# Substitutions in a minibinder against ZapA

The target is the cell division protein ZapA from Bacillota.

Target sequence: MNKTVVKIQGSEYQMVGDTPVEKMHKIAEYVDSEMNMIAEANSKLSTSAVAILTSLNIADLLFECSEENERLLAQVKEISENSSCDEKKYSELEDIISQNRIELEKKNAEISNLEIRMQELMGIINDKKKEILELKNSDKKSEAFIELEKKLAEAEKKAEESEKLASEFQNRAYEIQMKYEAK

Starting binder sequence: SAERRRRRVAALAKKGVAVLEEGGDDLSEADLIEGQFLILRHARRMARDHPDADLDDLLEEIARWVRRNR

Folding the sequences together gives this model.
Amino acid sequence: MNKTVVKIQGSEYQMVGDTPVEKMHKIAEYVDSEMNMIAEANSKLSTSAVAILTSLNIADLLFECSEENERLLAQVKEISENSSCDEKKYSELEDIISQNRIELEKKNAEISNLEIRMQELMGIINDKKKEILELKNSDKKSEAFIELEKKLAEAEKKAEESEKLASEFQNRAYEIQMKYEAK
Amino acid sequence: SAERRRRRVAALAKKGVAVLEEGGDDLSEADLIEGQFLILRHARRMARDHPDADLDDLLEEIARWVRRNR
Repeated sequence: MNKTVVKIQGSEYQMVGDTPVEKMHKIAEYVDSEMNMIAEANSKLSTSAVAILTSLNIADLLFECSEENERLLAQVKEISENSSCDEKKYSELEDIISQNRIELEKKNAEISNLEIRMQELMGIINDKKKEILELKNSDKKSEAFIELEKKLAEAEKKAEESEKLASEFQNRAYEIQMKYEAK
Repeated sequence: SAERRRRRVAALAKKGVAVLEEGGDDLSEADLIEGQFLILRHARRMARDHPDADLDDLLEEIARWVRRNR
């Protein structure tokens, strides 16, 4: 419980309450200042008329501040709702990004596996080419030679198929990346 | 500033009351309270809405406003 003495229009009053003493003095000074302004504007007013007009003026200011406070609260609510909508849109975009990253990882793993298989087939092709050369330097081999050429053709075909698939996955990964970067 | 605006309001209110009383009418105290309240409210709004306007222009405007609304 706070107590102080304030002065309004030359008279002293004891104020008591939960309000800090410094604020009690500010209130009294404000009221006194408003009463002085009103009295200076019209010397014909009685002391009671000055008090009534001061009370009306303060009440009018209170209502104006209350109206402005409600307007500002409505603005804050509107801004908060727009921010919440933006956060939802951002969250949806993060989900899309995450899904695209998973898909890219899968495609890159597929490309790596196809590259390994392609190198294996190239090795087989080279080995068969060496066998063909050795058979050409030998006297005895029409059947062996035909069989080896058939195996070489099969290995070459499989290598071409793997290379085509790797190119397709690389193109799809590039397209996904371009769609993300364009946004 | 807040102090500058308050001084402008005080000046506008004083001018408005002076114009109100120029009419030569013997106004009751209730009429003076009502008139001065309306003038003070209008002065506050003028100072709020035109913070950079020349004070002499505002003084002339409130004088015209009071004469229109007598």

Every structure here, and every gain, loss or tie, is computed rather than measured.

## 1. K14E

Binder K14, on helix 1, rests against target A41. With glutamate there, the mutant comes out behind the starting design, our first baseline, in the prediction. E14 only grazes A41, and binder R44 loses its salt bridge to target E64. The shorter side chain probably covers alanine less well, and its charge may be unwelcome near target E40.

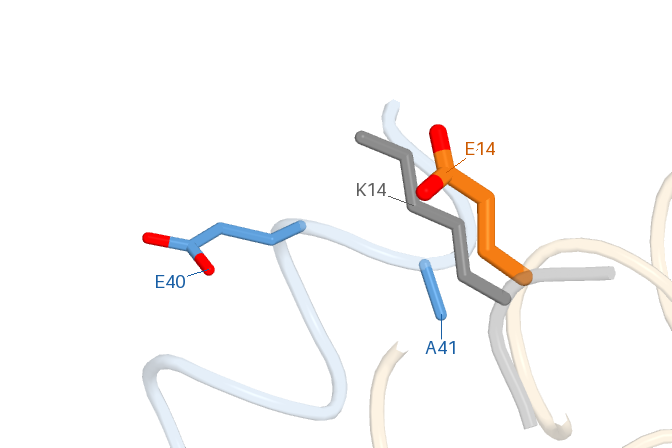
K14E near target E40 and A41, with the old side chain gray, the new one orange and target residues blue. These views use one predicted model apiece and draw its polar contacts as dashes; the text goes by what most predictions agree on, which may be fewer bonds.

## 2. Q36T

On helix 2, binder Q36 hydrogen-bonds to target N42 and the backbone of I38, and leans on L53. Threonine leaves predicted binding about level, so the baseline stays. T36 gives up the backbone bond but keeps the N42 and L53 contacts, which may be the ones that matter more.

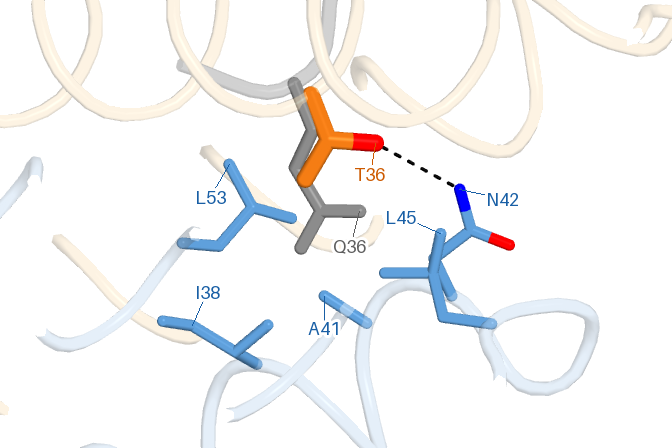
Q36T with target I38, A41, N42, L45 and L53.

## 3. E29L+R41H

Both positions lie on binder helix 2. E29 hydrogen-bonds to the side chain and backbone of target S46 and touches A49, while R41 lies against target D60. The pair is predicted to diminish binding. The mutant has no reliable pose. Leucine's side chain cannot hydrogen-bond, and histidine is shorter than arginine and mostly uncharged, so either could be responsible.

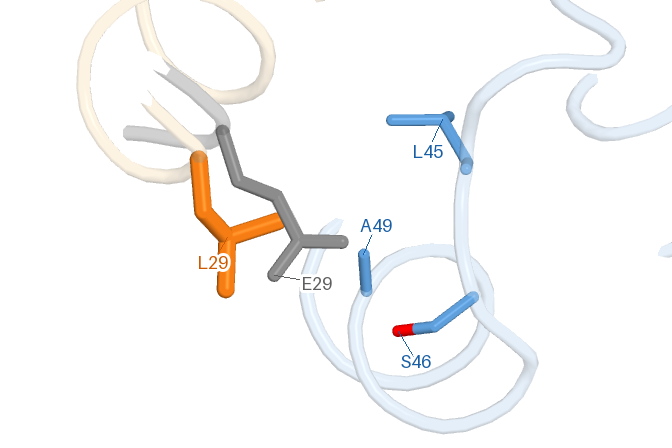
E29L beside target L45, S46 and A49.

## 4. E29R+F37H

Binder E29, the partner of target S46, changes along with F37, whose ring lies on target L56 and D60. This mutant falls far behind in the prediction, and its placement is uncertain. Arginine cannot accept hydrogen bonds as glutamate does, and histidine offers leucine a smaller, more polar ring. The two effects cannot be separated.

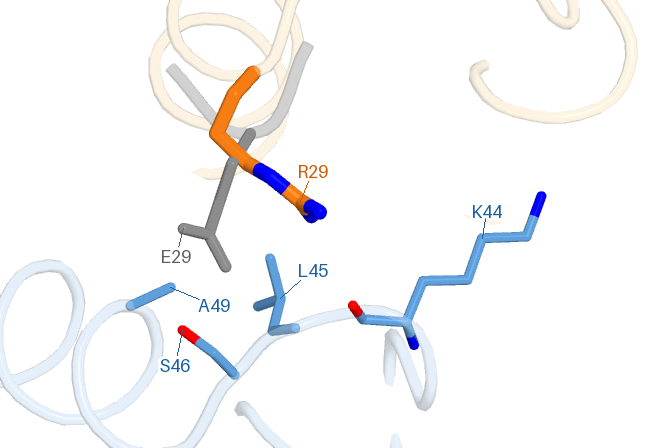
E29R near target K44, L45, S46 and A49, with the mutant laid onto the earlier design's pose.

## 5. R6Y+I33Q

Binder R6, on helix 1, hydrogen-bonds to target S33 and forms a salt bridge with E34. Binder I33, on helix 2, sits on target A49, I52 and L53. Together the substitutions are predicted to diminish binding sharply, and no trustworthy pose emerges. Removing the charge at 6 or putting a polar amide on a hydrophobic patch could each be costly.

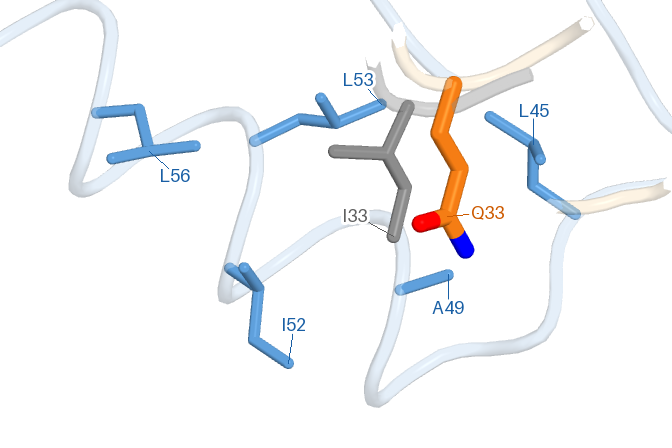
I33Q among target L45, A49, I52, L53 and L56.

## 6. I33M

Here binder I33 changes alone, over the same patch of target A49, I52 and L53. Methionine comes out ahead in the prediction, and this mutant becomes the baseline. M33 keeps A49 and I52 but lets go of L53, while binder R41 now forms a salt bridge with target D60. A flexible, unbranched hydrophobic side chain may let the helix settle more comfortably.

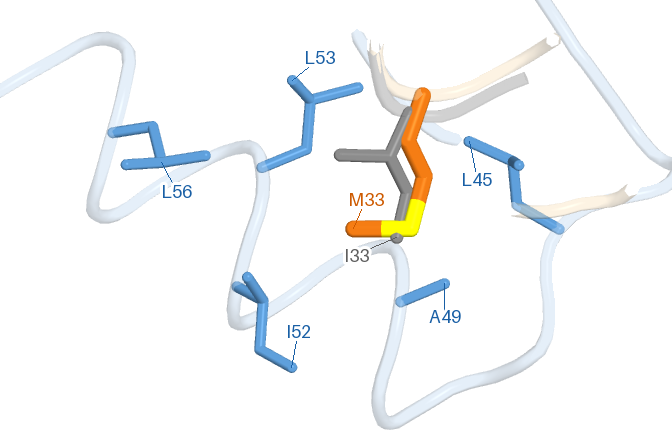
I33M among target L45, A49, I52, L53 and L56.

## 7. L32Q

In the new baseline, binder L32 on helix 2 lies against K44 in a target loop. Glutamine is predicted to diminish binding and is not kept. Q32 still touches K44 but gains no hydrogen bond. Elsewhere, binder R41 loses its salt bridge to target D60, and binder L40 leaves target M37. In this setting, the amide seems to bring polarity without finding a partner.

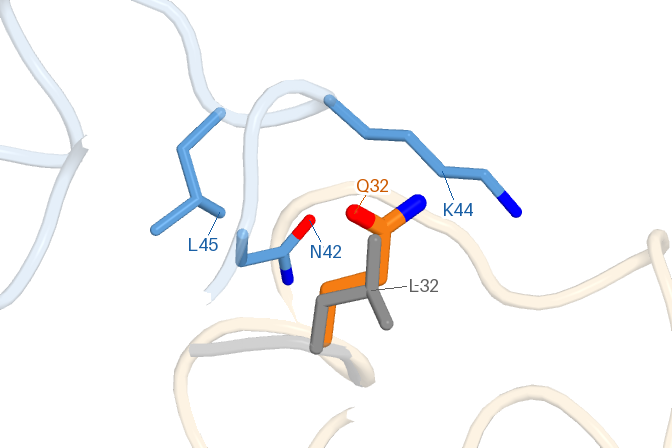
L32Q beside target N42, K44 and L45.

## 8. K14I+L32T

Binder K14 contacts target A41, and binder L32 contacts target K44. With both replaced, the prediction puts the mutant far behind, without a dependable pose. The new side chains are shorter and β-branched, which could cost both reach and helix stability, though neither can be singled out.

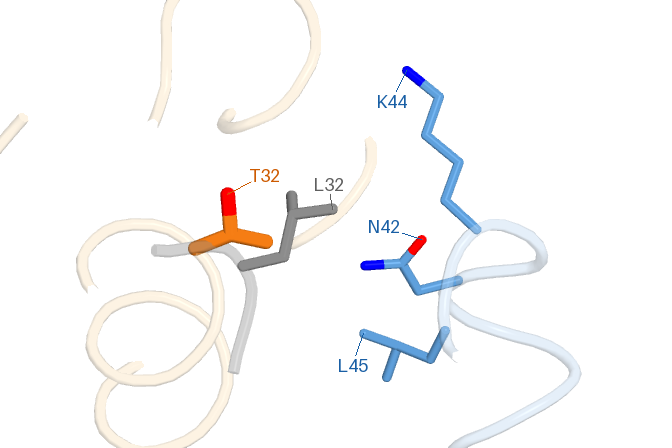
L32T near target N42, K44 and L45, with the mutant laid onto the earlier design's pose.

## 9. D26S

Binder D26 sits in the loop between the helices and has no lasting contact with the target. Predicted binding is essentially unchanged with serine, and the baseline stands. S26 makes no steady contact either, which probably explains the indifference.

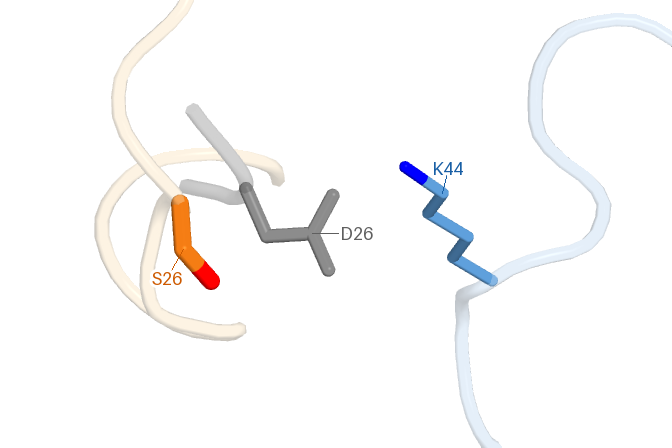
D26S with target K44.

## 10. E21N+L40M

In the baseline, binder E21 on helix 1 only brushes target N42 and K44, while binder L40 on helix 2 rests on target M37, I38 and N57. The combination is predicted to boost binding, and both substitutions are carried forward. N21 remains marginal, and M40 keeps M37 and I38 but drops N57. Binder R44 and R48 also lose salt bridges to target E64. These contacts do not explain the gain, and neither substitution can claim it alone.

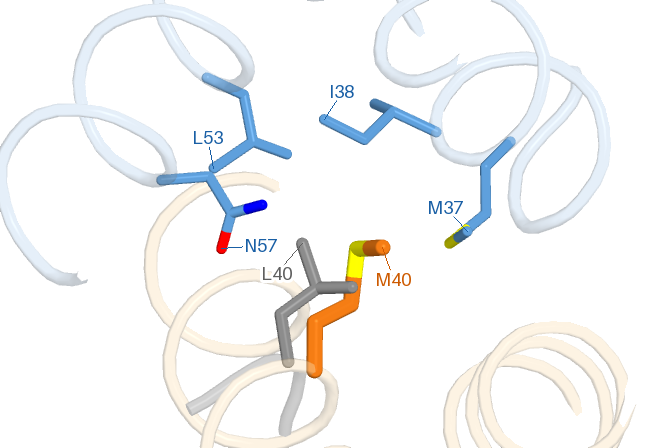
L40M among target M37, I38, L53 and N57.

## 11. R45V

Binder R45, on helix 2, forms a salt bridge with target E64. The valine mutant roughly ties the baseline in the prediction and is not adopted. V45 has no stable contact, but binder R48, a helical turn away, picks up E64. The neighboring arginine probably covers the loss.

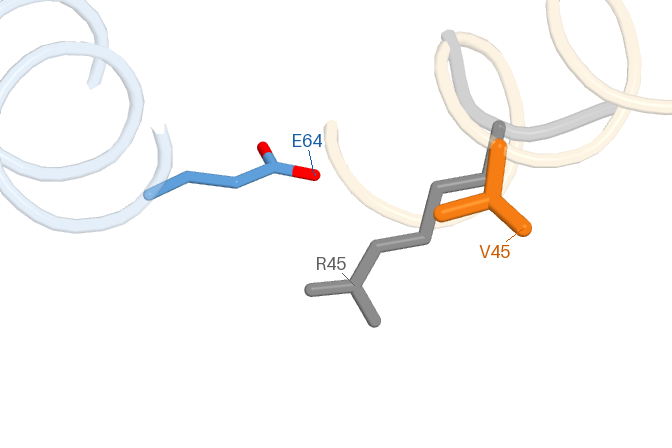
R45V with target E64.

## 12. L32Q

This substitution returns on a baseline that now includes N21 and M40, with binder L32 still against target K44. It comes out ahead in the prediction and joins the baseline. This time Q32 hydrogen-bonds to target N42, a partner it lacked in mutant 7. The intervening substitutions may have shifted its surroundings enough to allow that bond. A substitution's value can depend on the rest of the sequence.

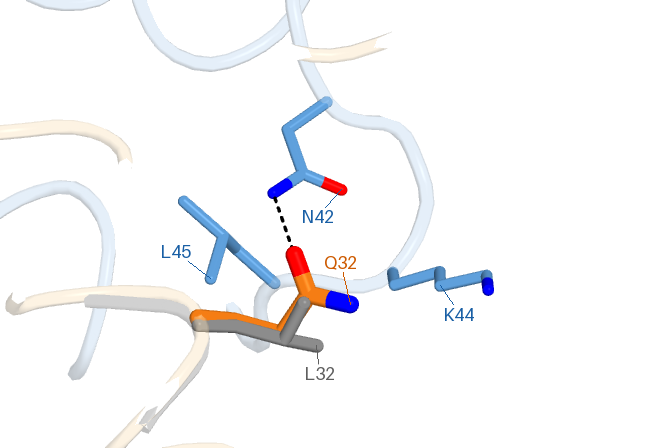
L32Q on the updated baseline, beside target N42, K44 and L45.

## 13. Q32R

Binder Q32, hydrogen-bonded to target N42, becomes arginine. The prediction is for greatly diminished binding. R32 loses the bond and lies against target K44, placing like charges close together. That repulsion and the missing bond probably outweigh new links from binder D25 to target K44 and from binder R44 to target N57.

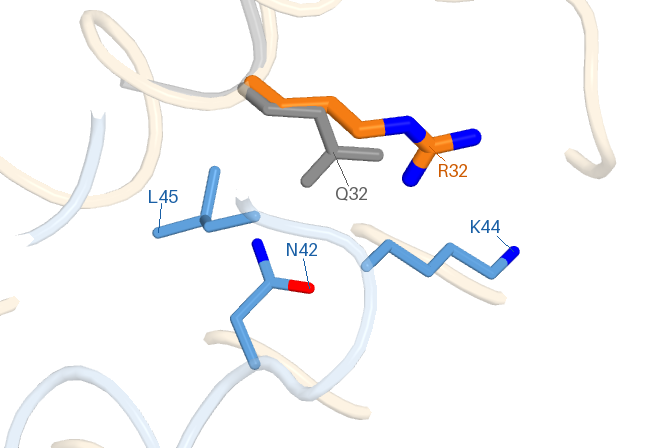
Q32R beside target N42, K44 and L45.

## 14. Q32F

Phenylalanine now replaces binder Q32, the partner of target N42. This mutant comes out behind in the prediction. The ring contacts target A41, N42 and L45 but cannot keep the hydrogen bond. Although new contacts appear elsewhere, binder R6 and A10 both leave target M37, and R6 loses its bond to the target S33 backbone. The bulky ring may displace helix 1.

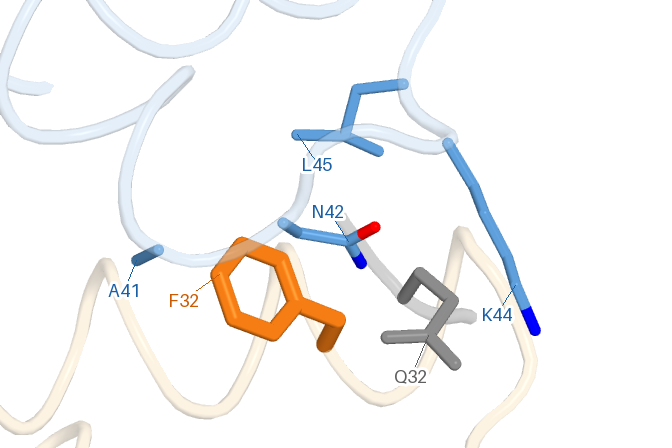
Q32F among target A41, N42, K44 and L45.

## 15. R41M

Binder R41 forms a salt bridge with target D60. Methionine here is predicted to diminish binding, so arginine stays. M41 hardly reaches D60, binder F37 slips off target N57 and D60, and binder M40 leaves target M37. Length without charge appears insufficient opposite this aspartate, consistent with the setback in the mutant containing R41H.

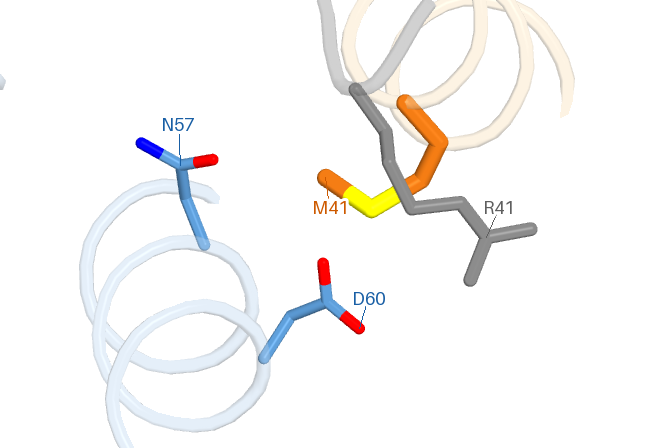
R41M near target N57 and D60.

## 16. A13I

Binder A13, on helix 1, makes only faint contact with target A41. Isoleucine makes no appreciable difference to the prediction and is not retained. I13 reaches target M37, but binder R6 and M40 lose that same residue, with M40 shifting to target L53 and N57. The added bulk seems to redistribute packing without improving it.

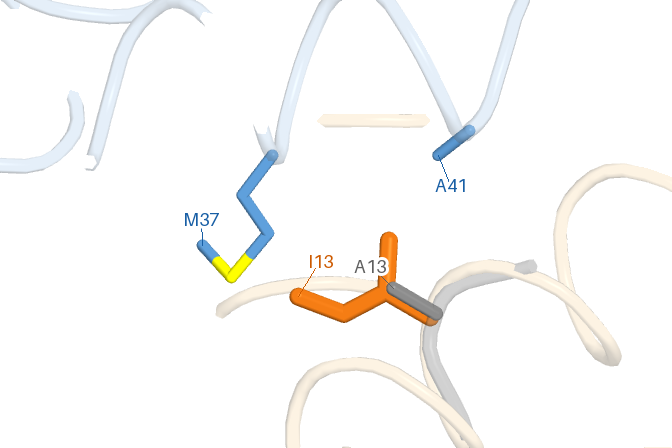
A13I near target M37 and A41.

## The final design

The best design is mutant 12, carrying E21N+L32Q+I33M+L40M. It comes out far ahead of the start in the prediction, with a confidently modelled interface.

Final binder sequence: SAERRRRRVAALAKKGVAVLNEGGDDLSEADQMEGQFLIMRHARRMARDHPDADLDDLLEEIARWVRRNR

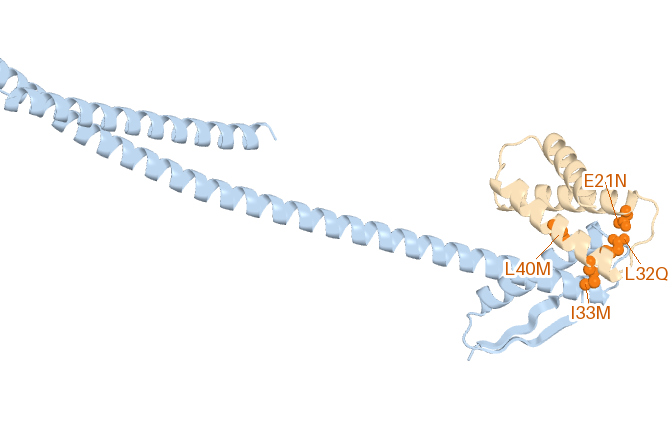
The final complex, with the target pale blue, the binder pale orange and side chains that differ from the start as orange spheres.

## What the predictions favor against ZapA

Binder helix 2 carries most of the interface. At its center, the predictions favor hydrophobic side chains: M33 on target A49 and I52, F37 on target L53 and L56, and M40 on target M37 and I38. Of these, only the methionine at 33 was tested alone.

Toward the target's loop, they favor hydrogen bonding. Binder E29 engages target S46, while binder Q32 and Q36 engage target N42. Threonine also serves at 36, and glutamine helps at 32 only in the setting where it bonds to N42.

Opposite target D60 and E64, they favor positive charge from binder R41, R44, R45 and R48, although R45 appears replaceable. On helix 1, binder R6 bonds to target S33, A10 lies on target M37, and V17 lies on target A41 and N42.

The predictions argue against arginine or phenylalanine at binder position 32, glutamate at 14, and removing the charge at 41. Replacing R6, E29 or F37, or making 33 polar, also looks risky, though that evidence comes only from paired substitutions.